# A nanobody against a splicing coactivator subunit-like protein from Burkholderiaceae

The surface this nanobody covers is mostly helical, with aromatic and aliphatic side chains lying among small alanines and a glycine. Loops and a few charged residues make up one edge. The target is a splicing coactivator subunit-like protein from Burkholderiaceae, and the sequence used may be a single domain of it. Structures and binding effects here come from a prediction model and are presumably fair estimates, but none is measured.

Target sequence: MTDQRIRTAVVDGFDNAPPLDTGAPIELQFAVDLGAICADAWLDLKGDVRLHDYAAHQAAAFARGMEAAMQDAGDVDAHRVTISRQAFAAGLMGRVQQHLFAALGIVTREPRTTH

Starting nanobody: QVQLQESGGGLVQAGGSLRLSCAASGGKYIIAYMAWFRQAPGKAREFAAGIFSYNGKTDYEDSVKGRFTISRDNAKNTMYLQMNSLKPEDTAVYYCAAIEIMSTDLGGLFQFYYYWGKGTQVTVSS

This is the structural model for those sequences.
Amino acid sequence: MTDQRIRTAVVDGFDNAPPLDTGAPIELQFAVDLGAICADAWLDLKGDVRLHDYAAHQAAAFARGMEAAMQDAGDVDAHRVTISRQAFAAGLMGRVQQHLFAALGIVTREPRTTH
Amino acid sequence: QVQLQESGGGLVQAGGSLRLSCAASGGKYIIAYMAWFRQAPGKAREFAAGIFSYNGKTDYEDSVKGRFTISRDNAKNTMYLQMNSLKPEDTAVYYCAAIEIMSTDLGGLFQFYYYWGKGTQVTVSS
């Protein structure tokens, strides 16, 4: 009997960059995708903001928005905010890695197939 | 501030279809992501389907994949959920959700705003 794997969120592939598995739970795919969008926007800043400062700032902004909405609903789930922020950051940094590997011609190894 | 208005809920027999709509109005910025969540009696609100405005990418919760189709009309700022082959376990209040992003003066720094609709009841009888 094949085990049922928990699906994980991925940063979509583009051009010659294969998809990147973030390890985040699949229900956080939206956070990963927003992180990837922010990475593409960072590239358009052409170095005006250091990557680590940008990533930290945008992850904090993402988390503040989510927390504010939870506060308005009267039920702040700090754990949900934390894992969503982590998924966002993974999406952002994963997208940057995809661009770097594509630009350098680095071919990533495909995930090992399970039976 | 964005307002979300759901419509299209109702009572339907198992095997039937419904189409939900969520109209977004009042926003000043880009609504980057819209989604449907559902809450069955006595259960937590759970993700069902979502769609991004930039590339139209869709995601579905496993139990609805293949039966539900999410779409968006960017000109009307309206999201739809076509629900086919409905089952009694699909009975829930369906909530529209949206994430608005605001680009700051630096052009690539975003603020994020989250919104919920009031919900629309979907009841599937056996």

Numbering is sequential along each chain and follows no antibody scheme. All mutations are in the binder. Each step is made on, and compared with, the working design, meaning the best one so far.

## The middle of CDR3

G108S is predicted to bind much more weakly. The glycine makes a backbone hydrogen bond to target Y54. Serine keeps it, rests against target A41 and L45, and adds a hydrogen bond to the A41 backbone, so lost contacts do not explain the result. The loop may need a backbone shape that glycine adopts more easily. The starting sequence remains the working design.

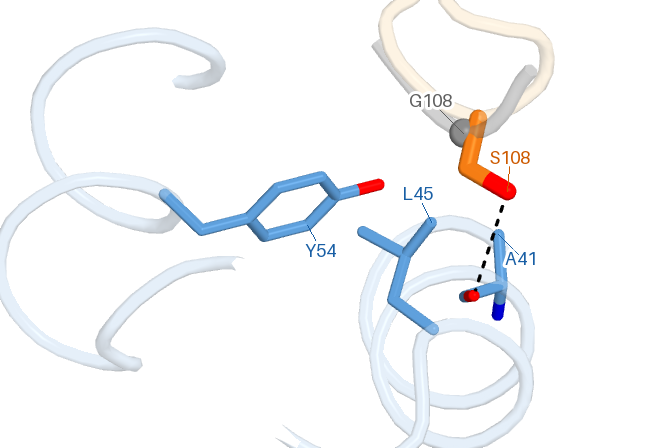
G108S beside target A41, L45 and Y54, with the old side chain in gray, the new one in orange and target residues in blue. The close-ups each come from a single predicted structure, whose polar contacts are dashed; the description keeps to bonds found in a majority of the models.

G107L gives a poorer predicted binder. G107 has no consistent contact with the target, while leucine reaches target V49. The added hydrophobic contact may not make up for restricting a flexible part of the loop, and glycine stays.

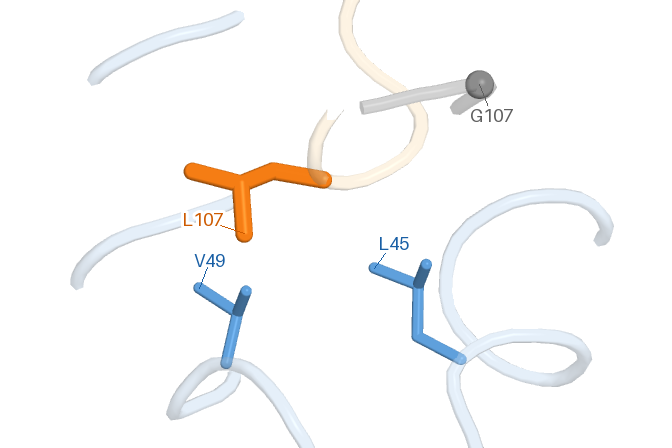
G107L near target L45 and V49, with the old binder overlaid on the new pose.

With F112V, the nanobody is predicted to bind far more weakly. The phenylalanine lies against target A61, F62 and F88, a nonpolar patch well suited to an aromatic ring. With valine, the binder cannot be placed reliably on the target. The short, branched side chain probably leaves much of this site empty, and F112 is retained.

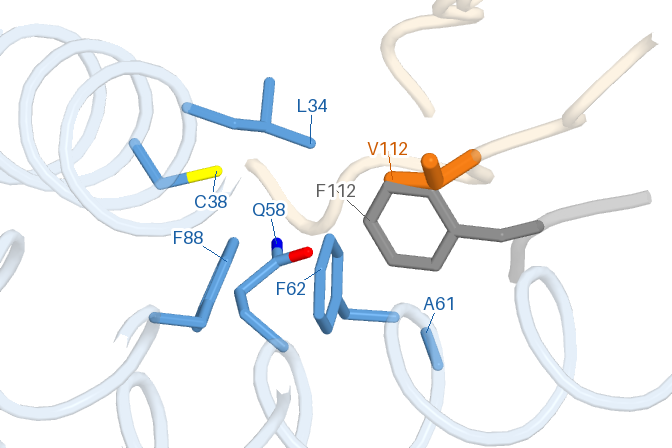
F112V among target L34, C38, A61, F62 and F88.

## Around target F30, D33 and L34

K57Y/I99T/L106R is a much poorer predicted binder. In the working design, K57 of CDR2 forms salt bridges with target D12 and D33. In CDR3, I99 sits against target F30 and L34, and L106 only grazes target L45. The mutations remove a charge that complements the acidic edge and put polar groups beside nonpolar surface. No dependable binding position emerges and the blame cannot be divided, so all three are dropped.

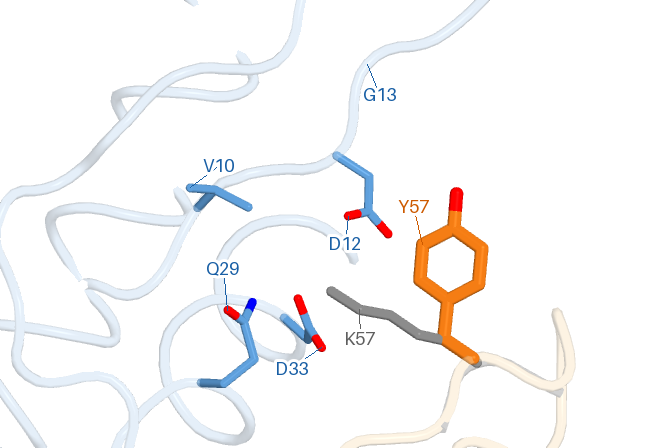
K57Y near target D12, Q29 and D33, with the variant overlaid on the earlier design's pose.

I99K on its own is predicted to bind much more weakly. Where isoleucine meets target F30 and L34, lysine would bring a long, charged side chain into hydrophobic surroundings, and the modelled complex becomes uncertain. Burying a charge without a partner is the likely cost. The working design is unchanged.

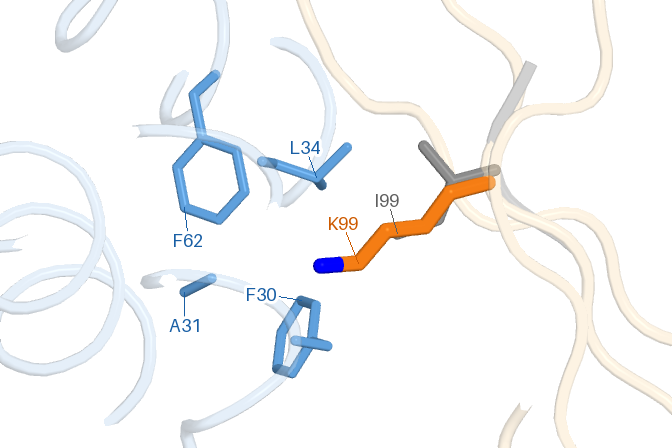
I99K beside target F30, L34 and F62, with the variant overlaid on the earlier design's pose.

Y33P, in CDR1, makes a far poorer predicted binder. The tyrosine rests on target F30. Proline touches target L34 instead, and binder I101 also picks up L34. These new contacts apparently do not replace the pairing of aromatic rings, and proline may also strain the local backbone. Y33 is kept.

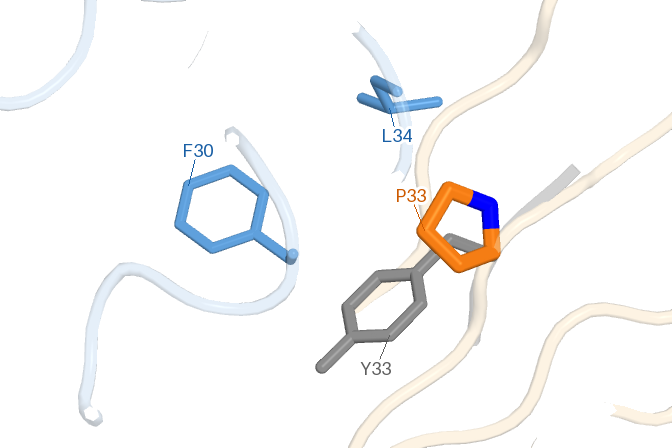
Y33P next to target F30 and L34.

F52Y/L109I/F110M is predicted to bind much more weakly. F52 of CDR2 covers target F30, D33 and L34, and L109 lies along target Y54, H57 and Q58. F110 meets target C38 and A41 while its backbone hydrogen-bonds to Q58. The changes look mild (an added hydroxyl, a moved branch, a ring exchanged for a flexible chain), yet together they leave no trustworthy model of the complex. Which one matters most is unresolved, and none is kept.

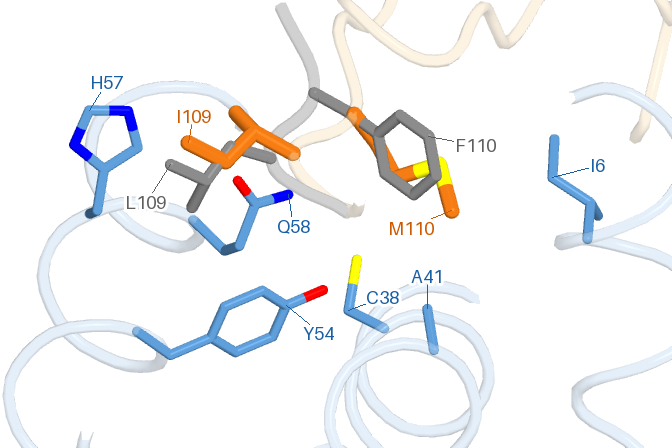
F110M and L109I near target C38, A41, Y54, H57 and Q58.

## CDR3 along the helix that carries target F62

F112L yields a much poorer predicted binder. Leucine is larger than the valine tried earlier and still hydrophobic, but the binder again finds no well-defined position. This suggests that the site formed by target A61, F62 and F88 needs the size or flat shape of the ring, which stays in place.

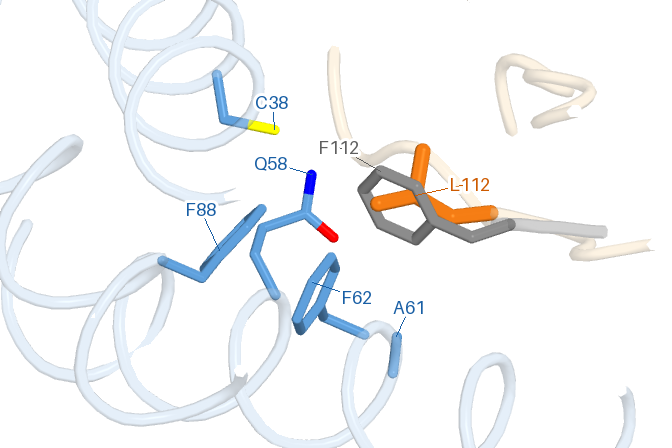
F112L among target C38, Q58, A61, F62 and F88.

With Y114T, the design is predicted to bind far more weakly. The tyrosine spreads across target F62, G65, M66 and A69 and hydrogen-bonds to the F62 backbone. Threonine reaches only A69. Glycine and alanine leave a shallow stretch on a helix where a broad ring can lie close, and threonine is probably too small to cover it. The mutation is discarded.

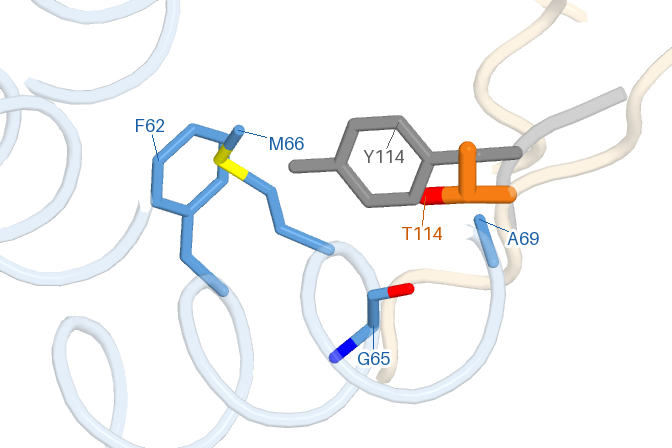
Y114T against target F62, G65, M66 and A69.

Q111W is a far poorer predicted binder. The glutamine only brushes target H57, A61 and R64, which might suggest room for something larger. With tryptophan, however, the arrangement of the two proteins is no longer clear. A bulky hydrophobic ring may be a poor match for this partly polar rim, and Q111 remains.

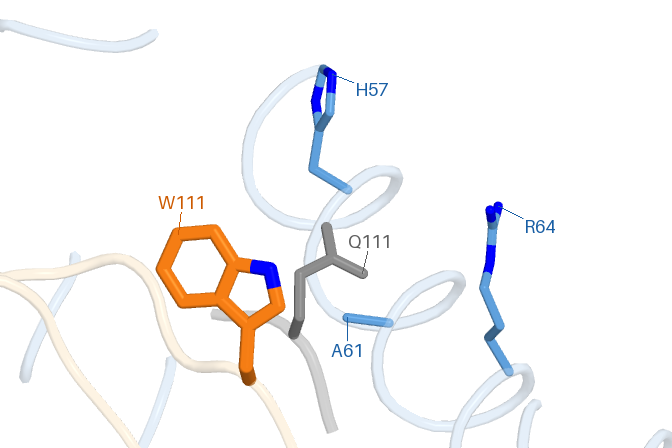
Q111W near target H57, A61 and R64.

L109V/F110M/F112G is predicted to bind much more weakly. The binder shifts on the target. V109 gives up the leucine's hold on target Y54 and H57 and just skims Q58 and A61. M110 moves from target C38 and A41 to F62, and G112, with no side chain to fill the phenylalanine's site, is left grazing target G65.

In the shifted position, binder I30, A32 and Y54 reach target A41, I37 and A36, respectively, while binder K57 and D59 lose their close fit to target D33 and Q29. Losing the ring at 112 would be consistent with the earlier steps, but its share cannot be separated here. The set is not carried forward.

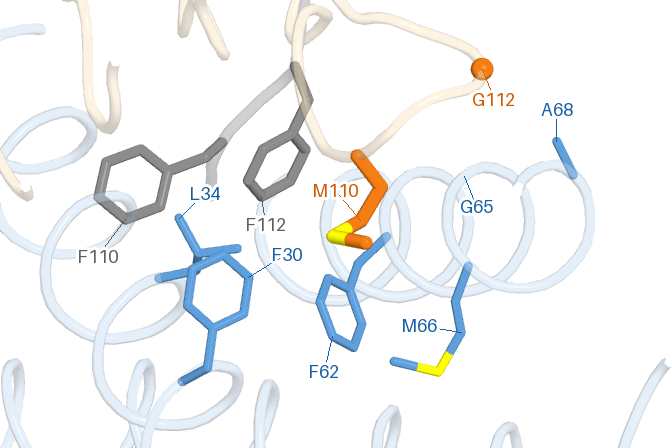
F110M and F112G near target F30, L34, F62 and G65, with the old binder overlaid on the new pose.

Y114D produces a much poorer predicted binder. Aspartate keeps none of the tyrosine's contacts along target F62 to A69, probably because it is short and charged and that surface is nonpolar. The binder moves, losing the contacts of its D59 with target Q29 and its I99 with target L34. It gains a hydrogen bond from its N55 to target D12, and its A32 and I101 reach target I37 and C38. These evidently do not compensate, so tyrosine stays.

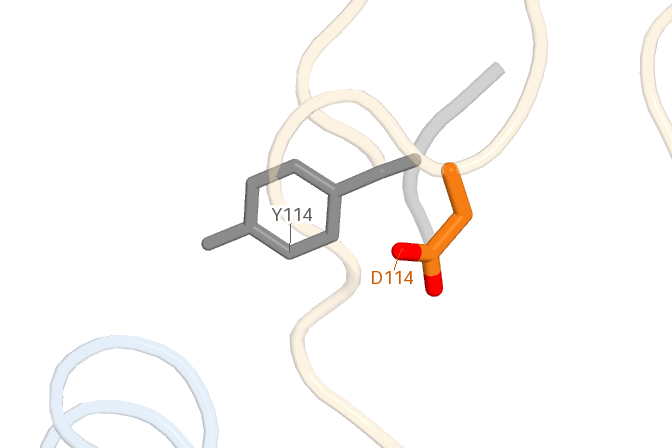
Y114D, with the old binder overlaid on the new pose and no target residue close enough to be drawn.

Q111F is predicted to bind far more weakly. The ring makes no lasting contact, giving up even the glutamine's light touch on target H57, A61 and R64, although neighboring binder F110 gains target I37. Such small changes do not account for so large a drop. Taken with Q111W, the result suggests that aromatic bulk is unwelcome here, and glutamine is retained.

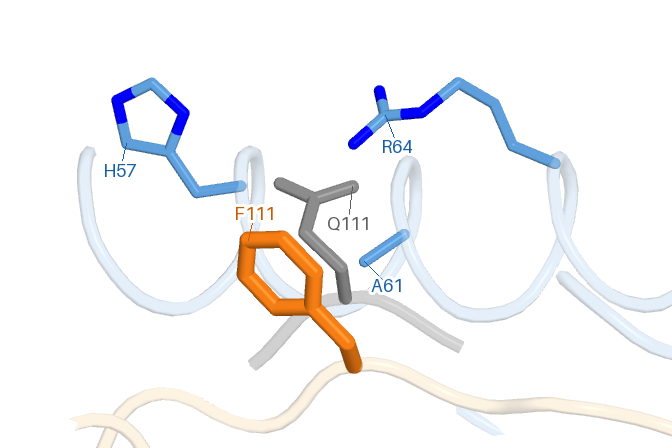
Q111F near target H57, A61 and R64.

## The base of CDR3 and the CDR2 edge

I99V is predicted to bind more tightly. Valine keeps the isoleucine's contact with target F30 but no longer reaches L34, so the gain does not come from extra contact at this position. Unlike lysine, valine preserves the nonpolar, branched character, and being one carbon shorter it may let nearby residues settle better. Binder F112, for instance, now also touches target L34. I99V enters the working design.

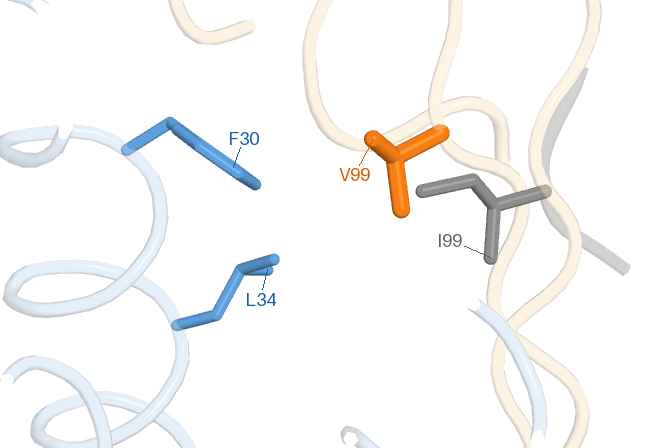
I99V beside target F30 and L34.

K57G/D59L/F112I, made on that design, is a much poorer predicted binder. Glycine removes the salt bridge from K57 to target D33. Leucine replaces an aspartate that touches target I26 and Q29 but sits near the like charge of D33. Isoleucine takes away the ring that meets target L34, A61, F62 and F88. The resulting complex is too uncertain to interpret. Relieving the repulsion at 59 might help on its own, but any benefit is hidden, and all three mutations are set aside.

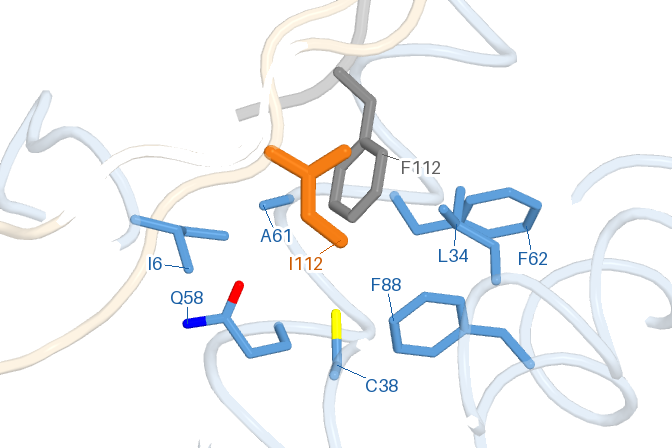
F112I among target L34, C38, A61, F62 and F88.

Y54L/L109T/Y114F is a better predicted binder. Binder Y54, in CDR2, lies against target V11 and F14, whereas the leucine replacing it only grazes target I37. T109 keeps the leucine's contacts with target Y54, H57 and Q58, polar neighbors that could suit a small hydroxyl side chain. F114 still covers target F62, G65 and M66 and exchanges A69 for F30, so the ring appears to matter more than the tyrosine's hydroxyl.

The binder also shifts. Its K57 forms a salt bridge with target D12 and leans on Q29 in place of D33, and the backbone of its Y60 hydrogen-bonds to target R7. Contacts from binder F47 to target I26 and from binder S103 to target I6 disappear. No mutation can be credited alone, and all three join the working design.

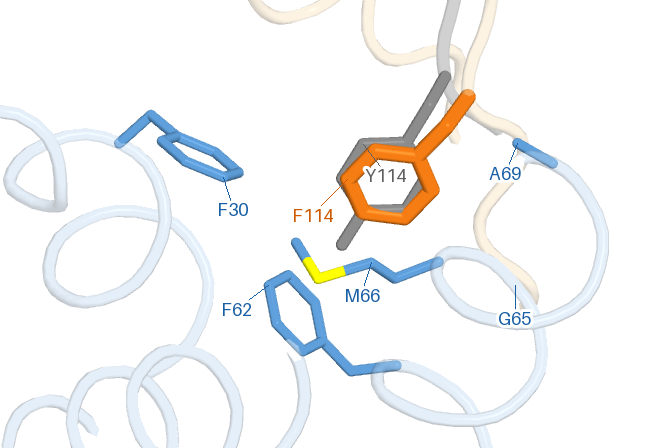
Y114F against target F30, F62, G65, M66 and A69.

## The CDR3 rings on either side of target F62

F112D is predicted to bind much more weakly. It puts a small, charged side chain where the ring meets target L34, A61, F62 and F88, and the binder loses any clearly defined placement. This site offers no obvious partner for a carboxylate and, as the other replacements suggest, seems to need a ring to fill it. F112 stays.

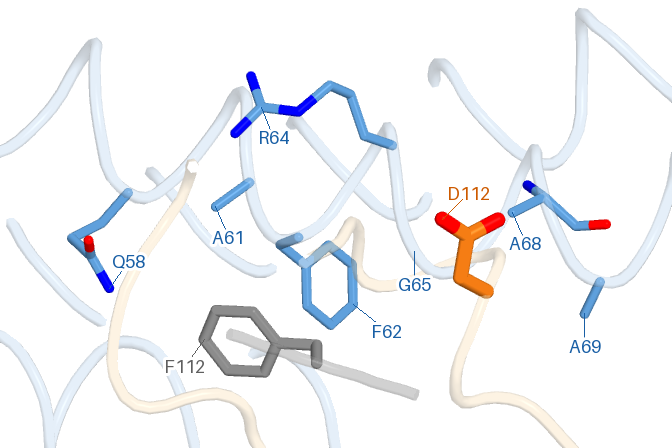
F112D near target A61, F62, R64 and G65, with the variant overlaid on the earlier design's pose.

F114L gives a far poorer predicted binder. Leucine holds on to target G65 and M66 but loses F30 and F62, the phenylalanine's aromatic partners. Together with the threonine and aspartate results, this points to a need for a broad ring that hydrophobicity alone does not meet. F114 is kept.

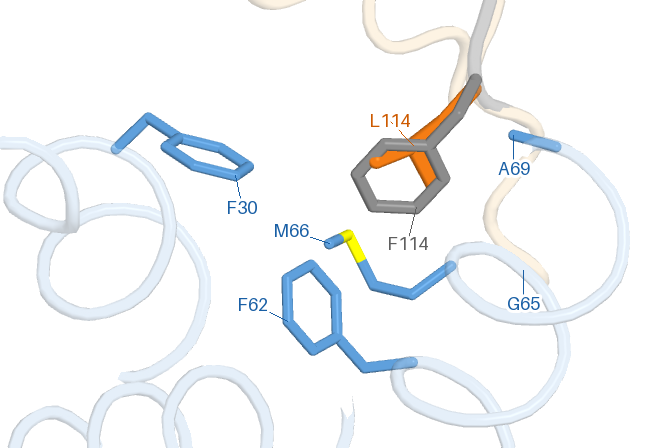
F114L against target F30, F62, G65, M66 and A69.

## The whole interface

The best design carries Y54L/I99V/L109T/Y114F. It is predicted to bind much more tightly than the starting nanobody, and its interface is modelled with confidence.

Final sequence: QVQLQESGGGLVQAGGSLRLSCAASGGKYIIAYMAWFRQAPGKAREFAAGIFSLNGKTDYEDSVKGRFTISRDNAKNTMYLQMNSLKPEDTAVYYCAAVEIMSTDLGGTFQFYFYWGKGTQVTVSS

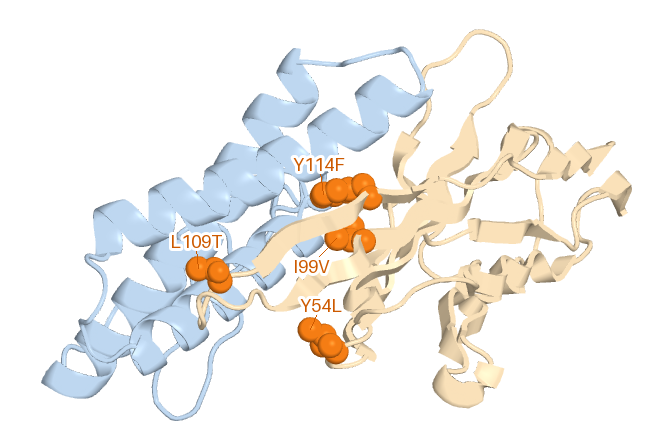
The whole final complex, with the target in pale blue, the binder in pale orange and the side chains that differ from the start as orange spheres.

The predictions favor aromatic rings over the target's nonpolar center. Binder F112 fills the site at target L34, A61, F62 and F88, and binder F114 spans target F30, F62, G65 and M66. Target F30 is best served by Y33 and a compact, nonpolar valine at binder position 99. Binder F52 and F110 cover the adjoining surface around target L34, I37 and C38, though they are only changed in combinations.

Around that center, the predictions favor keeping the binder's glycines at 107 and 108 and its glutamine at 111, and they accept threonine at 109. At the charged edge, the best design pairs binder K57 with target D12 and D33, and binder D62 with target R7, though neither pairing is tested alone. The changes to avoid are aliphatic, small or charged replacements at 112 and 114, lysine at 99, proline at 33, aromatic bulk at 111, and side chains added at the two glycines, even when they make new contacts.